Q: The target is chorismate mutase from the Terrabacteria group, with this sequence: METVKAFRGATTVDANTREAILAATRELLTEMIARNKIDPRRVISVFFTATPDLNAAFPAEAARQLGYNDWALLDSVEMAVPGSLPRCIRVLIHAYHGGPGQEVQHVYLREAKTLRPDRVAARD

The starting nanobody, numbered sequentially along its chain, is: QVQLQESGGGLVQAGGSLRLSCAVSGISIRDAIMYWYRQAPGKQRELVAIILSSGYTRYADSAKGRFTISRDNTKNTVYLQMDNLKPEDTAVYYCNALLDSKDYWGQGTQVTVSS

Computed backbone of the complex, before any changes:
């Protein structure tokens, strides 16, 4: 039975430039799609956050660069909690996703690996 | 009926090259996400390369700089150019298409890299 699933992702960006923000976001989106076999035609919504030190581009533009012009996209600023990971982009995808044997794999890239939830299969 | 037919595998010496092809029938790959996976004996199937409908590509770390995925939508075919092959590249290589929430797999082609 296909159900709605939520997919979390995060990455960091080397510099506050348009090129660096969009490249990091494309990398993250592509990895989330690949690891989860997300069908882009079944995506419901995609939310992006960027920490305040990243303001040279809208991360959502990366989805359009990948050809996903029909996605419902929203960009937002991440809370500026002291000591939190800088230059960080987070993504939340809601999509219809395959049957019961297909587990959600949340994706943490670059320095965002420190944010990784304990989602390894051994926990079950 | 959808069919993915891989070809171009075989035996090659280390340092050599092979070009795999995946001919697709029954669907158009134009809007599909196309993947190459591989599975070595005793190991789990692993992603090698992905190409989105837009042409954007991404590679596993083990493949970066040596492998190139490409697509030809007019021939409904996906390719994997593999250069500077190493014995650890020995595996069955699978073509895979994702379209409309359906996951289509080929039967695989054997690649064997001798030292």
């Amino acid at each position: 039975m296909e159900t709605v699933k939520a997919f979390r992702g995060a990455t960091t960006v080397d510099a506050n430039t348009r090129e660096a923000i969009l490249a990091a976001t494309r990398e993250l989106l592509t990895e989330m799609i690949a690891r989860n076999k997300i069908d882009p035609r079944r995506v419901i919504s995609v939310f992006f956050t960027a920490t305040p030190d990243l303001n040279a581009a809208f991360p959502a533009e990366a989805a359009r660069q990948l050809g996903y012009n029909d996605w419902a996209l929203l960009d937002s600023v991440e809370m500026a909690v002291p000591g939190s990971l800088p230059r960080c982009i987070r993504v939340l995808i809601h999509a219809y996703h395959g049957g019961p044997g297909q587990e959600v794999q949340h994706v943490y890239l670059r320095e965002a690996k420190t944010l990784r939830p304990d989602r390894v299969a051994a926990r079950d | 009926q959808v069919q993915l037919q891989e070809s171009g595998g075989g035996l090659v010496q280390a340092g050599g090259s092979l070009r795999l092809s995946c001919a697709v029938s029954g669907i158009s790959i134009r809007d599909a996400i196309m993947y190459w996976y591989r599975q070595a004996p005793g190991k789990q199937r692993e992603l090698v390369a992905i190409i989105l409908s837009s042409g954007y590509t991404r590679y596993a770390d083990s493949a970066k700089g040596r492998f190139t995925i490409s697509r030809d939508n007019t021939k409904n075919t996906v390719y994997l150019q593999m250069d500077n092959l190493k014995p650890e590249d020995t595996a069955v290589y699978y073509c895979n298409a994702l379209l409309d929430s359906k996951d289509y797999w080929g039967q695989g082609t054997q690649v064997t890299v001798s030292s």

A: All structures and binding outcomes here are computed predictions, and none has been measured.

Q: What does D103->K do in the binder's CDR3?

A: The variant is predicted to bind much more weakly. Binder D103 forms a salt bridge with target K37, and with lysine in its place the nanobody has no reliable position on the target. Putting a positive charge opposite K37 probably turns attraction into repulsion. The starting design remains the parent, the best design so far, on which each trial builds.

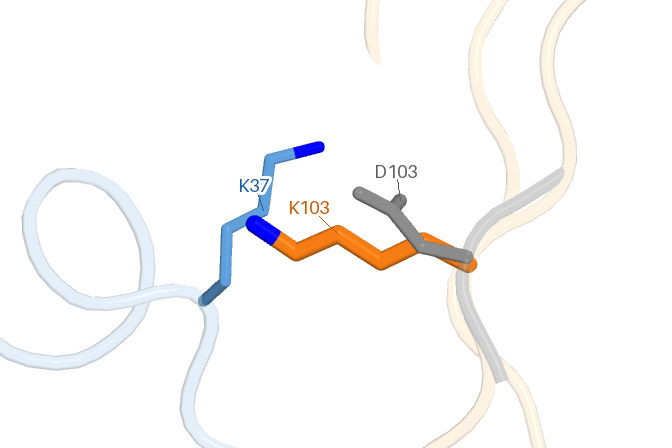
D103->K is laid onto the parent's pose near target K37, with the old side chain in gray, the new one in orange and the target in blue. Only one of the repeated predictions is pictured each time, with dashes for its possible hydrogen bonds; the text goes by what most predictions agree on, which may be fewer bonds.

Q: And N96->Y, also in CDR3?

A: Computed binding goes down, so N96 stays. The asparagine hydrogen-bonds to the same target lysine, K37, whereas the tyrosine variant cannot be placed with confidence. The ring may be too bulky for a site where a short amide reaches its partner.

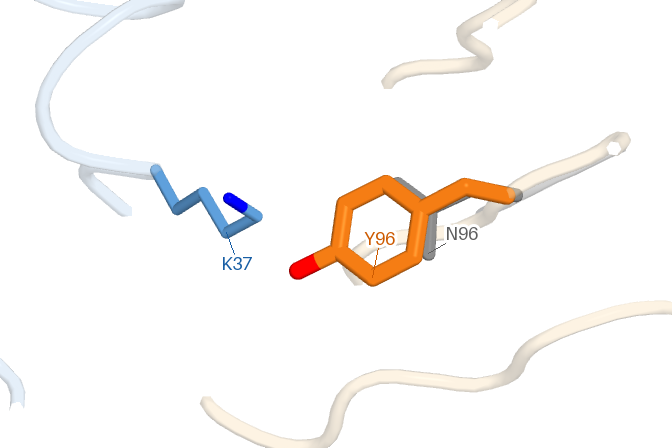
N96->Y is shown beside target K37.

Q: What happens with L52->R in CDR2?

A: The modelled interaction gets far weaker, and the parent is kept. Binder L52 rests against target L66 and Y68. No dependable bound arrangement emerges with arginine, plausibly because a long, charged side chain is costly to bury in a hydrophobic patch.

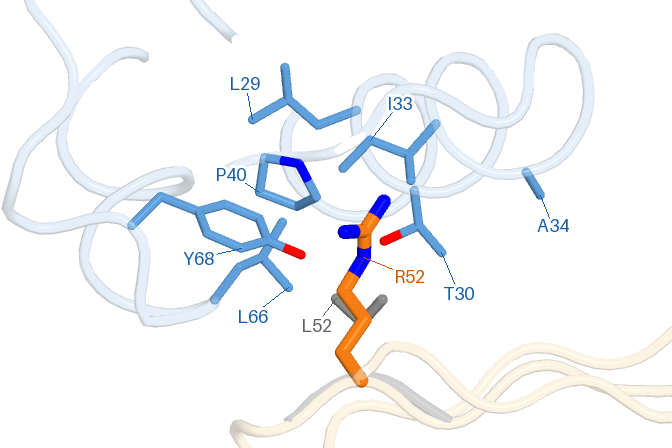
L52->R is overlaid on the parent's pose among target residues including T30, L66 and Y68.

Q: How does D31->S + T57->I + S101->G fare?

A: This combination is expected to hurt and is dropped. Binder position 31, in CDR1, only grazes target R41 with either side chain, and position 57, in CDR2, has no lasting contact before or after. In CDR3, S101 hydrogen-bonds to target E2, D39 and R42 and lies against R42, while glycine keeps only the backbone hydrogen bond to D39. That is the most visible change, but this trial alone cannot say which replacement is responsible.

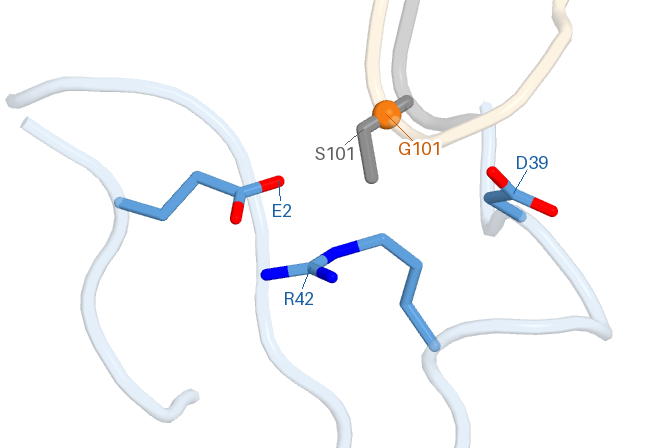
The S101->G replacement is shown with target E2, D39 and R42.

Q: What about S101->G by itself?

A: Computed binding is about unchanged, and the parent keeps serine. Again the side-chain contacts disappear while the backbone bond to target D39 survives. The serine's hydrogen bonds therefore seem to add little, perhaps because water serves those partners about as well. The previous loss likely involves D31->S, T57->I or the combination, though the contacts do not show how.

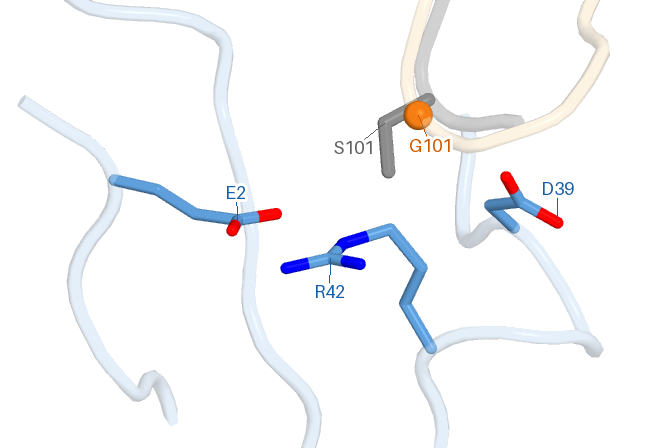
S101->G appears alone near target E2, D39 and R42.

Q: What comes of S54->T in CDR2?

A: This design is predicted to bind more tightly and becomes the parent. Like serine, threonine hydrogen-bonds to the backbone of target L66 and sits against that residue, but it also reaches target G67. Its extra methyl group probably improves the fit while preserving the hydroxyl's role. Elsewhere, binder S101 loses its side-chain hydrogen bond to target D39.

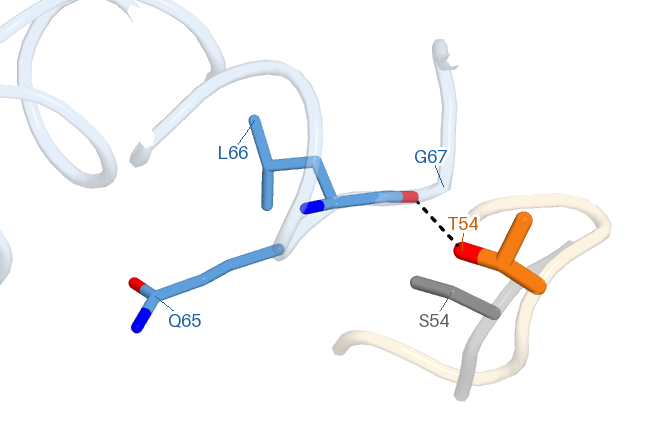
S54->T is shown alongside target Q65, L66 and G67.

Q: With T54 in place, what does D100->H do in CDR3?

A: The modelled interaction gets weaker, so the replacement is set aside. Binder D100 sits close to the like charge of target D39, but it bonds to D39 through its own backbone and forms a salt bridge with target R41. Histidine touches and hydrogen-bonds to R41, without the salt bridge or backbone bond. In this parent, those losses apparently outweigh any relief from repulsion.

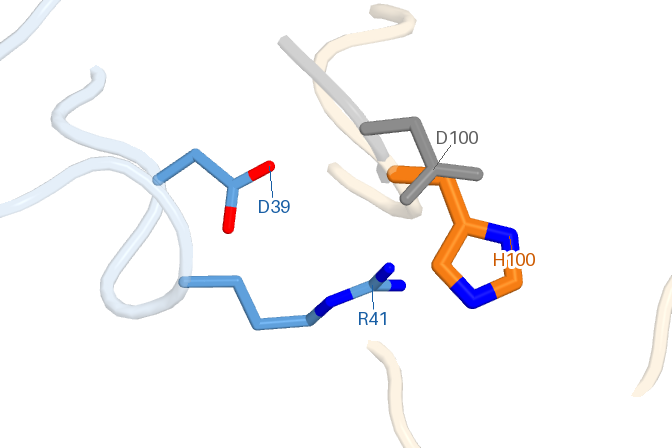
D100->H is drawn with target D39 and R41.

Q: And S101->Y?

A: Computed binding drops sharply, and the parent stands. There, binder S101 hydrogen-bonds to target E2 and, through its backbone, to D39. Tyrosine keeps the backbone bond, contacts target R42, Y96 and H97, and bonds to the H97 backbone. Binder framework residue Y37 also gains a hydrogen bond to target K37. The E2 bond is lost, but glycine lacked it too without harm, so the contacts do not explain the result. The large ring may be hard to accommodate.

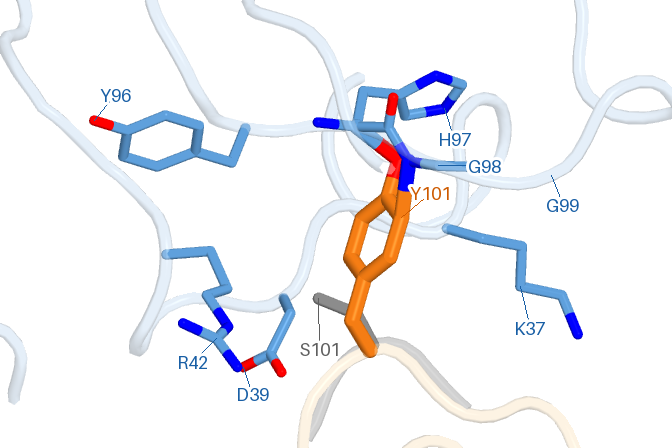
S101->Y is shown among target residues including D39, R42, Y96 and H97.

Q: How about S101->R?

A: It is expected to hurt badly and is not kept. In place of serine's bonds to target E2 and D39, there is no well-defined binding mode. Those acidic residues might seem to invite arginine, but target R42 is also nearby, and both length and charge could count against it.

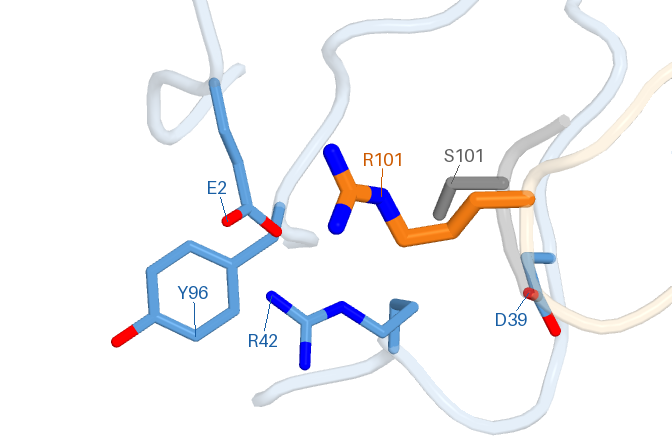
S101->R appears with target E2, D39, R42 and Y96.

Q: What is the effect of L52->I?

A: The variant is predicted to bind more weakly, so leucine stays. Binder L52 touches target L66 and Y68, whereas isoleucine reaches only L66. The nanobody shifts, and its T54 loses contact with target G67. Shape seems to matter here as well as hydrophobicity, since isoleucine is the same size but branches closer to the backbone.

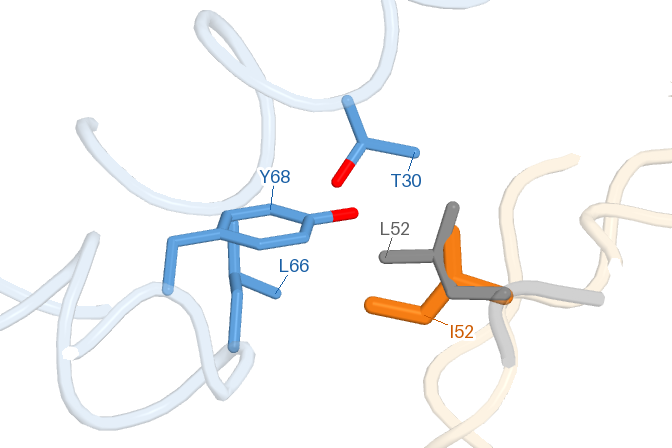
L52->I is shown near target T30, L66 and Y68.

Q: What does R58->D + D100->N + S101->N give?

A: The modelled interaction becomes much weaker, and the set is discarded. The variant has no trustworthy placement, so its contacts are unknown. In CDR2, R58->D reverses a charge that paired with target E27 and E31 in the starting design. D100->N removes the charge facing target R41, and S101->N alters the side chain facing target E2. Repulsion from the glutamates is a reasonable suspect, but no replacement is isolated here.

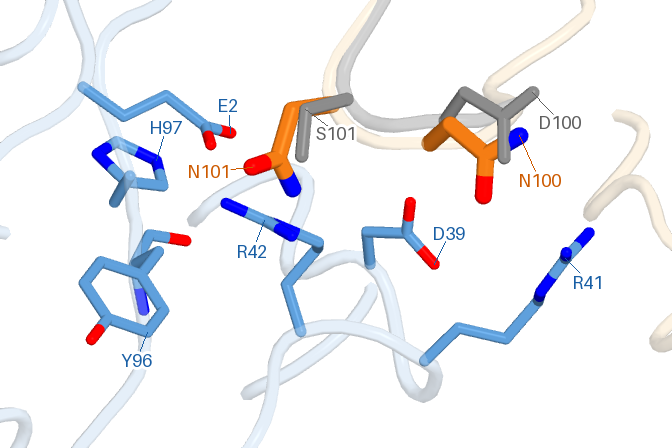
S101->N and D100->N are laid onto the parent's pose near target residues including E2, D39, R41 and R42.

Q: And Y35->E in CDR1?

A: Computed binding goes down steeply, leaving the parent unchanged. Binder Y35 lies against target A34 and K37, and with glutamate no convincing complex forms. Although an acid could in principle pair with the lysine, this site probably depends on a broad ring covering the alanine and the lysine's hydrocarbon stem.

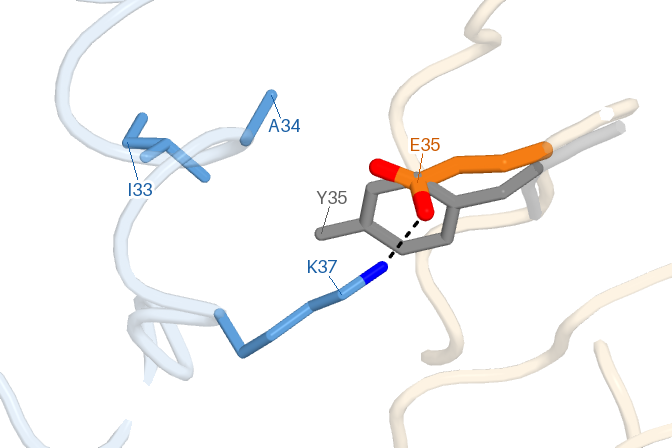
Y35->E is drawn beside target I33, A34 and K37.

Q: What happens with D31->Y?

A: The modelled interaction holds about level, and D31 is retained. In the current parent, this binder aspartate forms a salt bridge with target R41, while tyrosine leans against the same arginine. One contact may compensate for the other, or the position may simply contribute little.

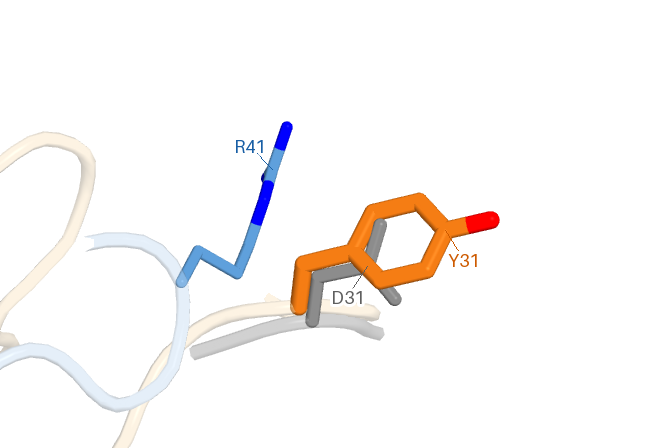
D31->Y is shown next to target R41.

Q: How does S101->N do on its own?

A: It is expected to help, and the new parent carries both T54 and N101. Asparagine preserves serine's hydrogen bond to target E2 and the backbone bond to D39. It adds a bond to the backbone of target Y96 and nestles against target E2, R42, H97 and G98. A compact amide seems to reach partners that glycine and serine miss, without the bulk of tyrosine or arginine. The earlier loss with R58->D + D100->N + S101->N thus probably came from the other replacements or their combination.

Q: Taking a step back to the parent that still has S101, what does S101->F do?

A: That variant is predicted to bind far more weakly than the serine parent and is not carried forward. Phenylalanine keeps the backbone bond to target D39 and touches target E2, D39, R42 and Y96, but cannot hydrogen-bond to E2. Binder Y37 gains a bond to target K37. As with tyrosine, a ring appears to be a poor match for this polar site despite the added contact.

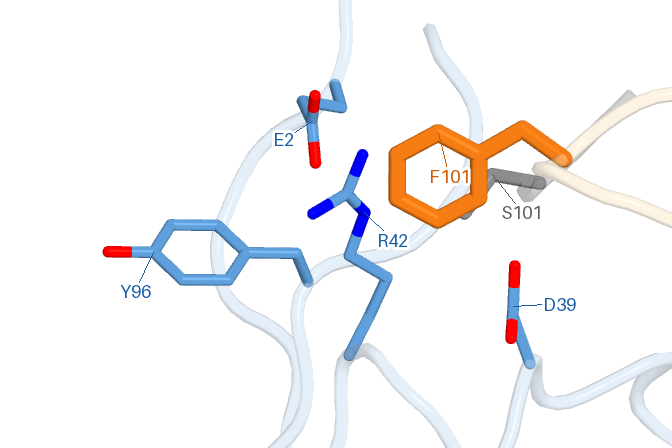
S101->F is shown with target E2, D39, R42 and Y96.

Q: How does S101->N compare, against that same serine parent?

A: Its computed binding goes up where phenylalanine's goes down, so N101 is the one carried forward. Both enlarge the contact, but the amide can also donate and accept hydrogen bonds, which may help satisfy the polar groups it covers.

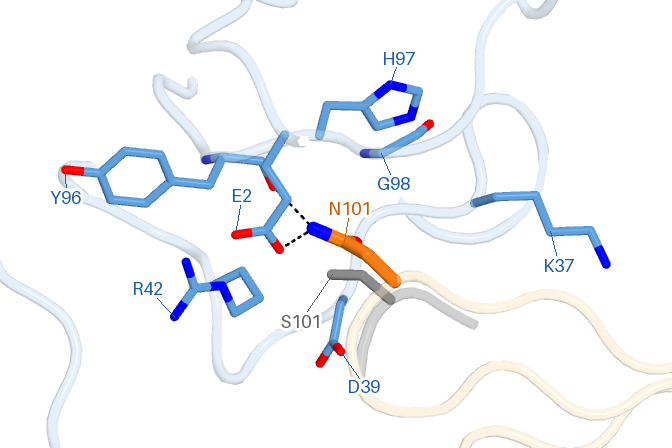
S101->N appears among target residues including E2, D39, R42, Y96, H97 and G98.

Q: From there, what does Y56->S do in CDR2?

A: Computed binding goes down, and tyrosine stays. Binder Y56 spreads across target R26, T30 and L66, while serine only brushes L66. The short side chain presumably leaves that helical surface uncovered.

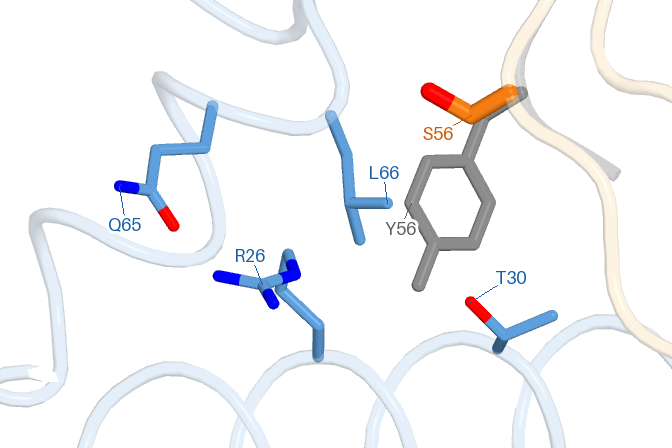
Y56->S is drawn with target R26, T30, Q65 and L66.

Q: What about T54->H + R58->Y + N101->W?

A: The design is predicted to bind much more weakly and is dropped. In the parent, T54 fits against target L66 and G67, R58 pairs with target E27, and N101 bonds to target E2, D39 and Y96. The variant's position on the target is too uncertain to assign contacts. Trouble with tryptophan would agree with the other large side chains at 101, but any of these replacements could contribute.

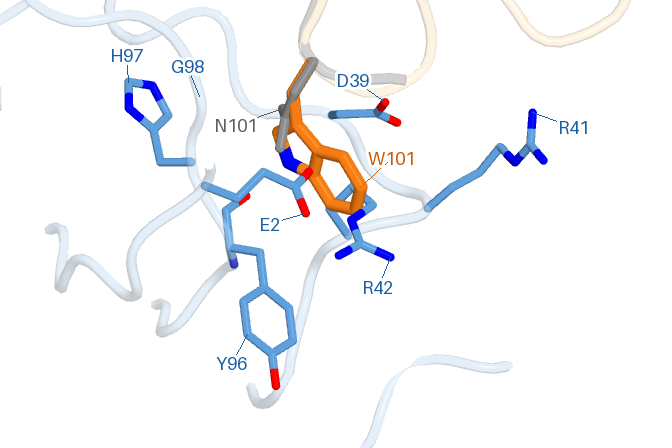
N101->W is overlaid on the parent's pose near target residues including E2, D39, R42 and Y96.

Q: And I50->T + R58->S + D100->H?

A: The modelled interaction gets stronger, and all three replacements are kept. In CDR2, T50 touches target A34 as isoleucine did. S58 gives up arginine's salt bridge to target E27 and its contact with T30, and hydrogen-bonds to target E31. H100 loses the salt bridge to target R41 but removes the like charge beside D39, this time keeping the backbone bond to it.

Nearby, binder L52 gains contact with target T30, binder Y56 bonds to the backbone of target Q65 while leaving T30, and binder D103 settles against target K37. Binder T54 loses touch with target G67. No single replacement can take the credit, and because D100->H alone was expected to hurt an earlier parent, its effect may depend on its surroundings.

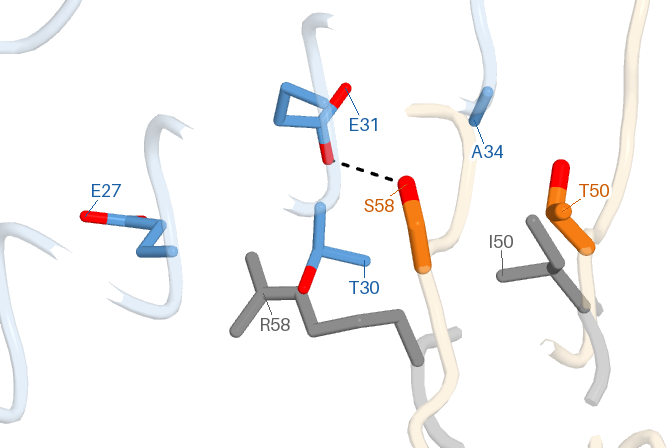
R58->S and I50->T are shown with target E27, T30, E31 and A34.

Q: Which design comes out best overall?

A: The one carrying I50->T + S54->T + R58->S + D100->H + S101->N. It is predicted to bind far more tightly than the start, with a confidently modelled interface. Its sequence is: QVQLQESGGGLVQAGGSLRLSCAVSGISIRDAIMYWYRQAPGKQRELVATILSTGYTSYADSAKGRFTISRDNTKNTVYLQMDNLKPEDTAVYYCNALLHNKDYWGQGTQVTVSS

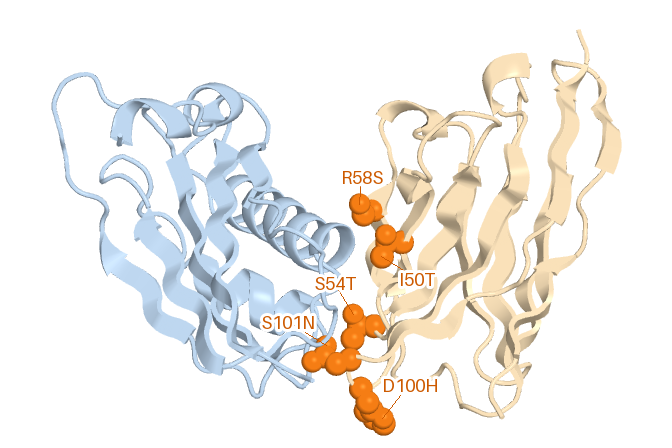
The whole final complex shows the target in pale blue and the binder in pale orange, with side chains that differ from the start as orange spheres.

Q: So what does this target want from a binder?

A: The predictions favor well-shaped nonpolar contact along the target's helices: binder Y35 against A34 and K37, L52 against T30 and Y68, and Y56 against R26 and L66. At binder position 54, they favor threonine, which bonds to the target's L66 backbone.

Along the target's loops, they favor polar partners. Target K37 is met by the binder's acidic D103 and small amide N96, and target D39 by L98 and the backbone at 100 and 101. Asparagine is the best side chain tried at 101. Binder T50, S58 and H100 are supported only as a set, and position 31 tolerates tyrosine.

The predictions argue against a positive charge at binder position 103, rings or arginine at 101, tyrosine at 96, arginine or isoleucine at 52, an acid at 35 and a small residue at 56. More contact alone does not ensure tighter predicted binding.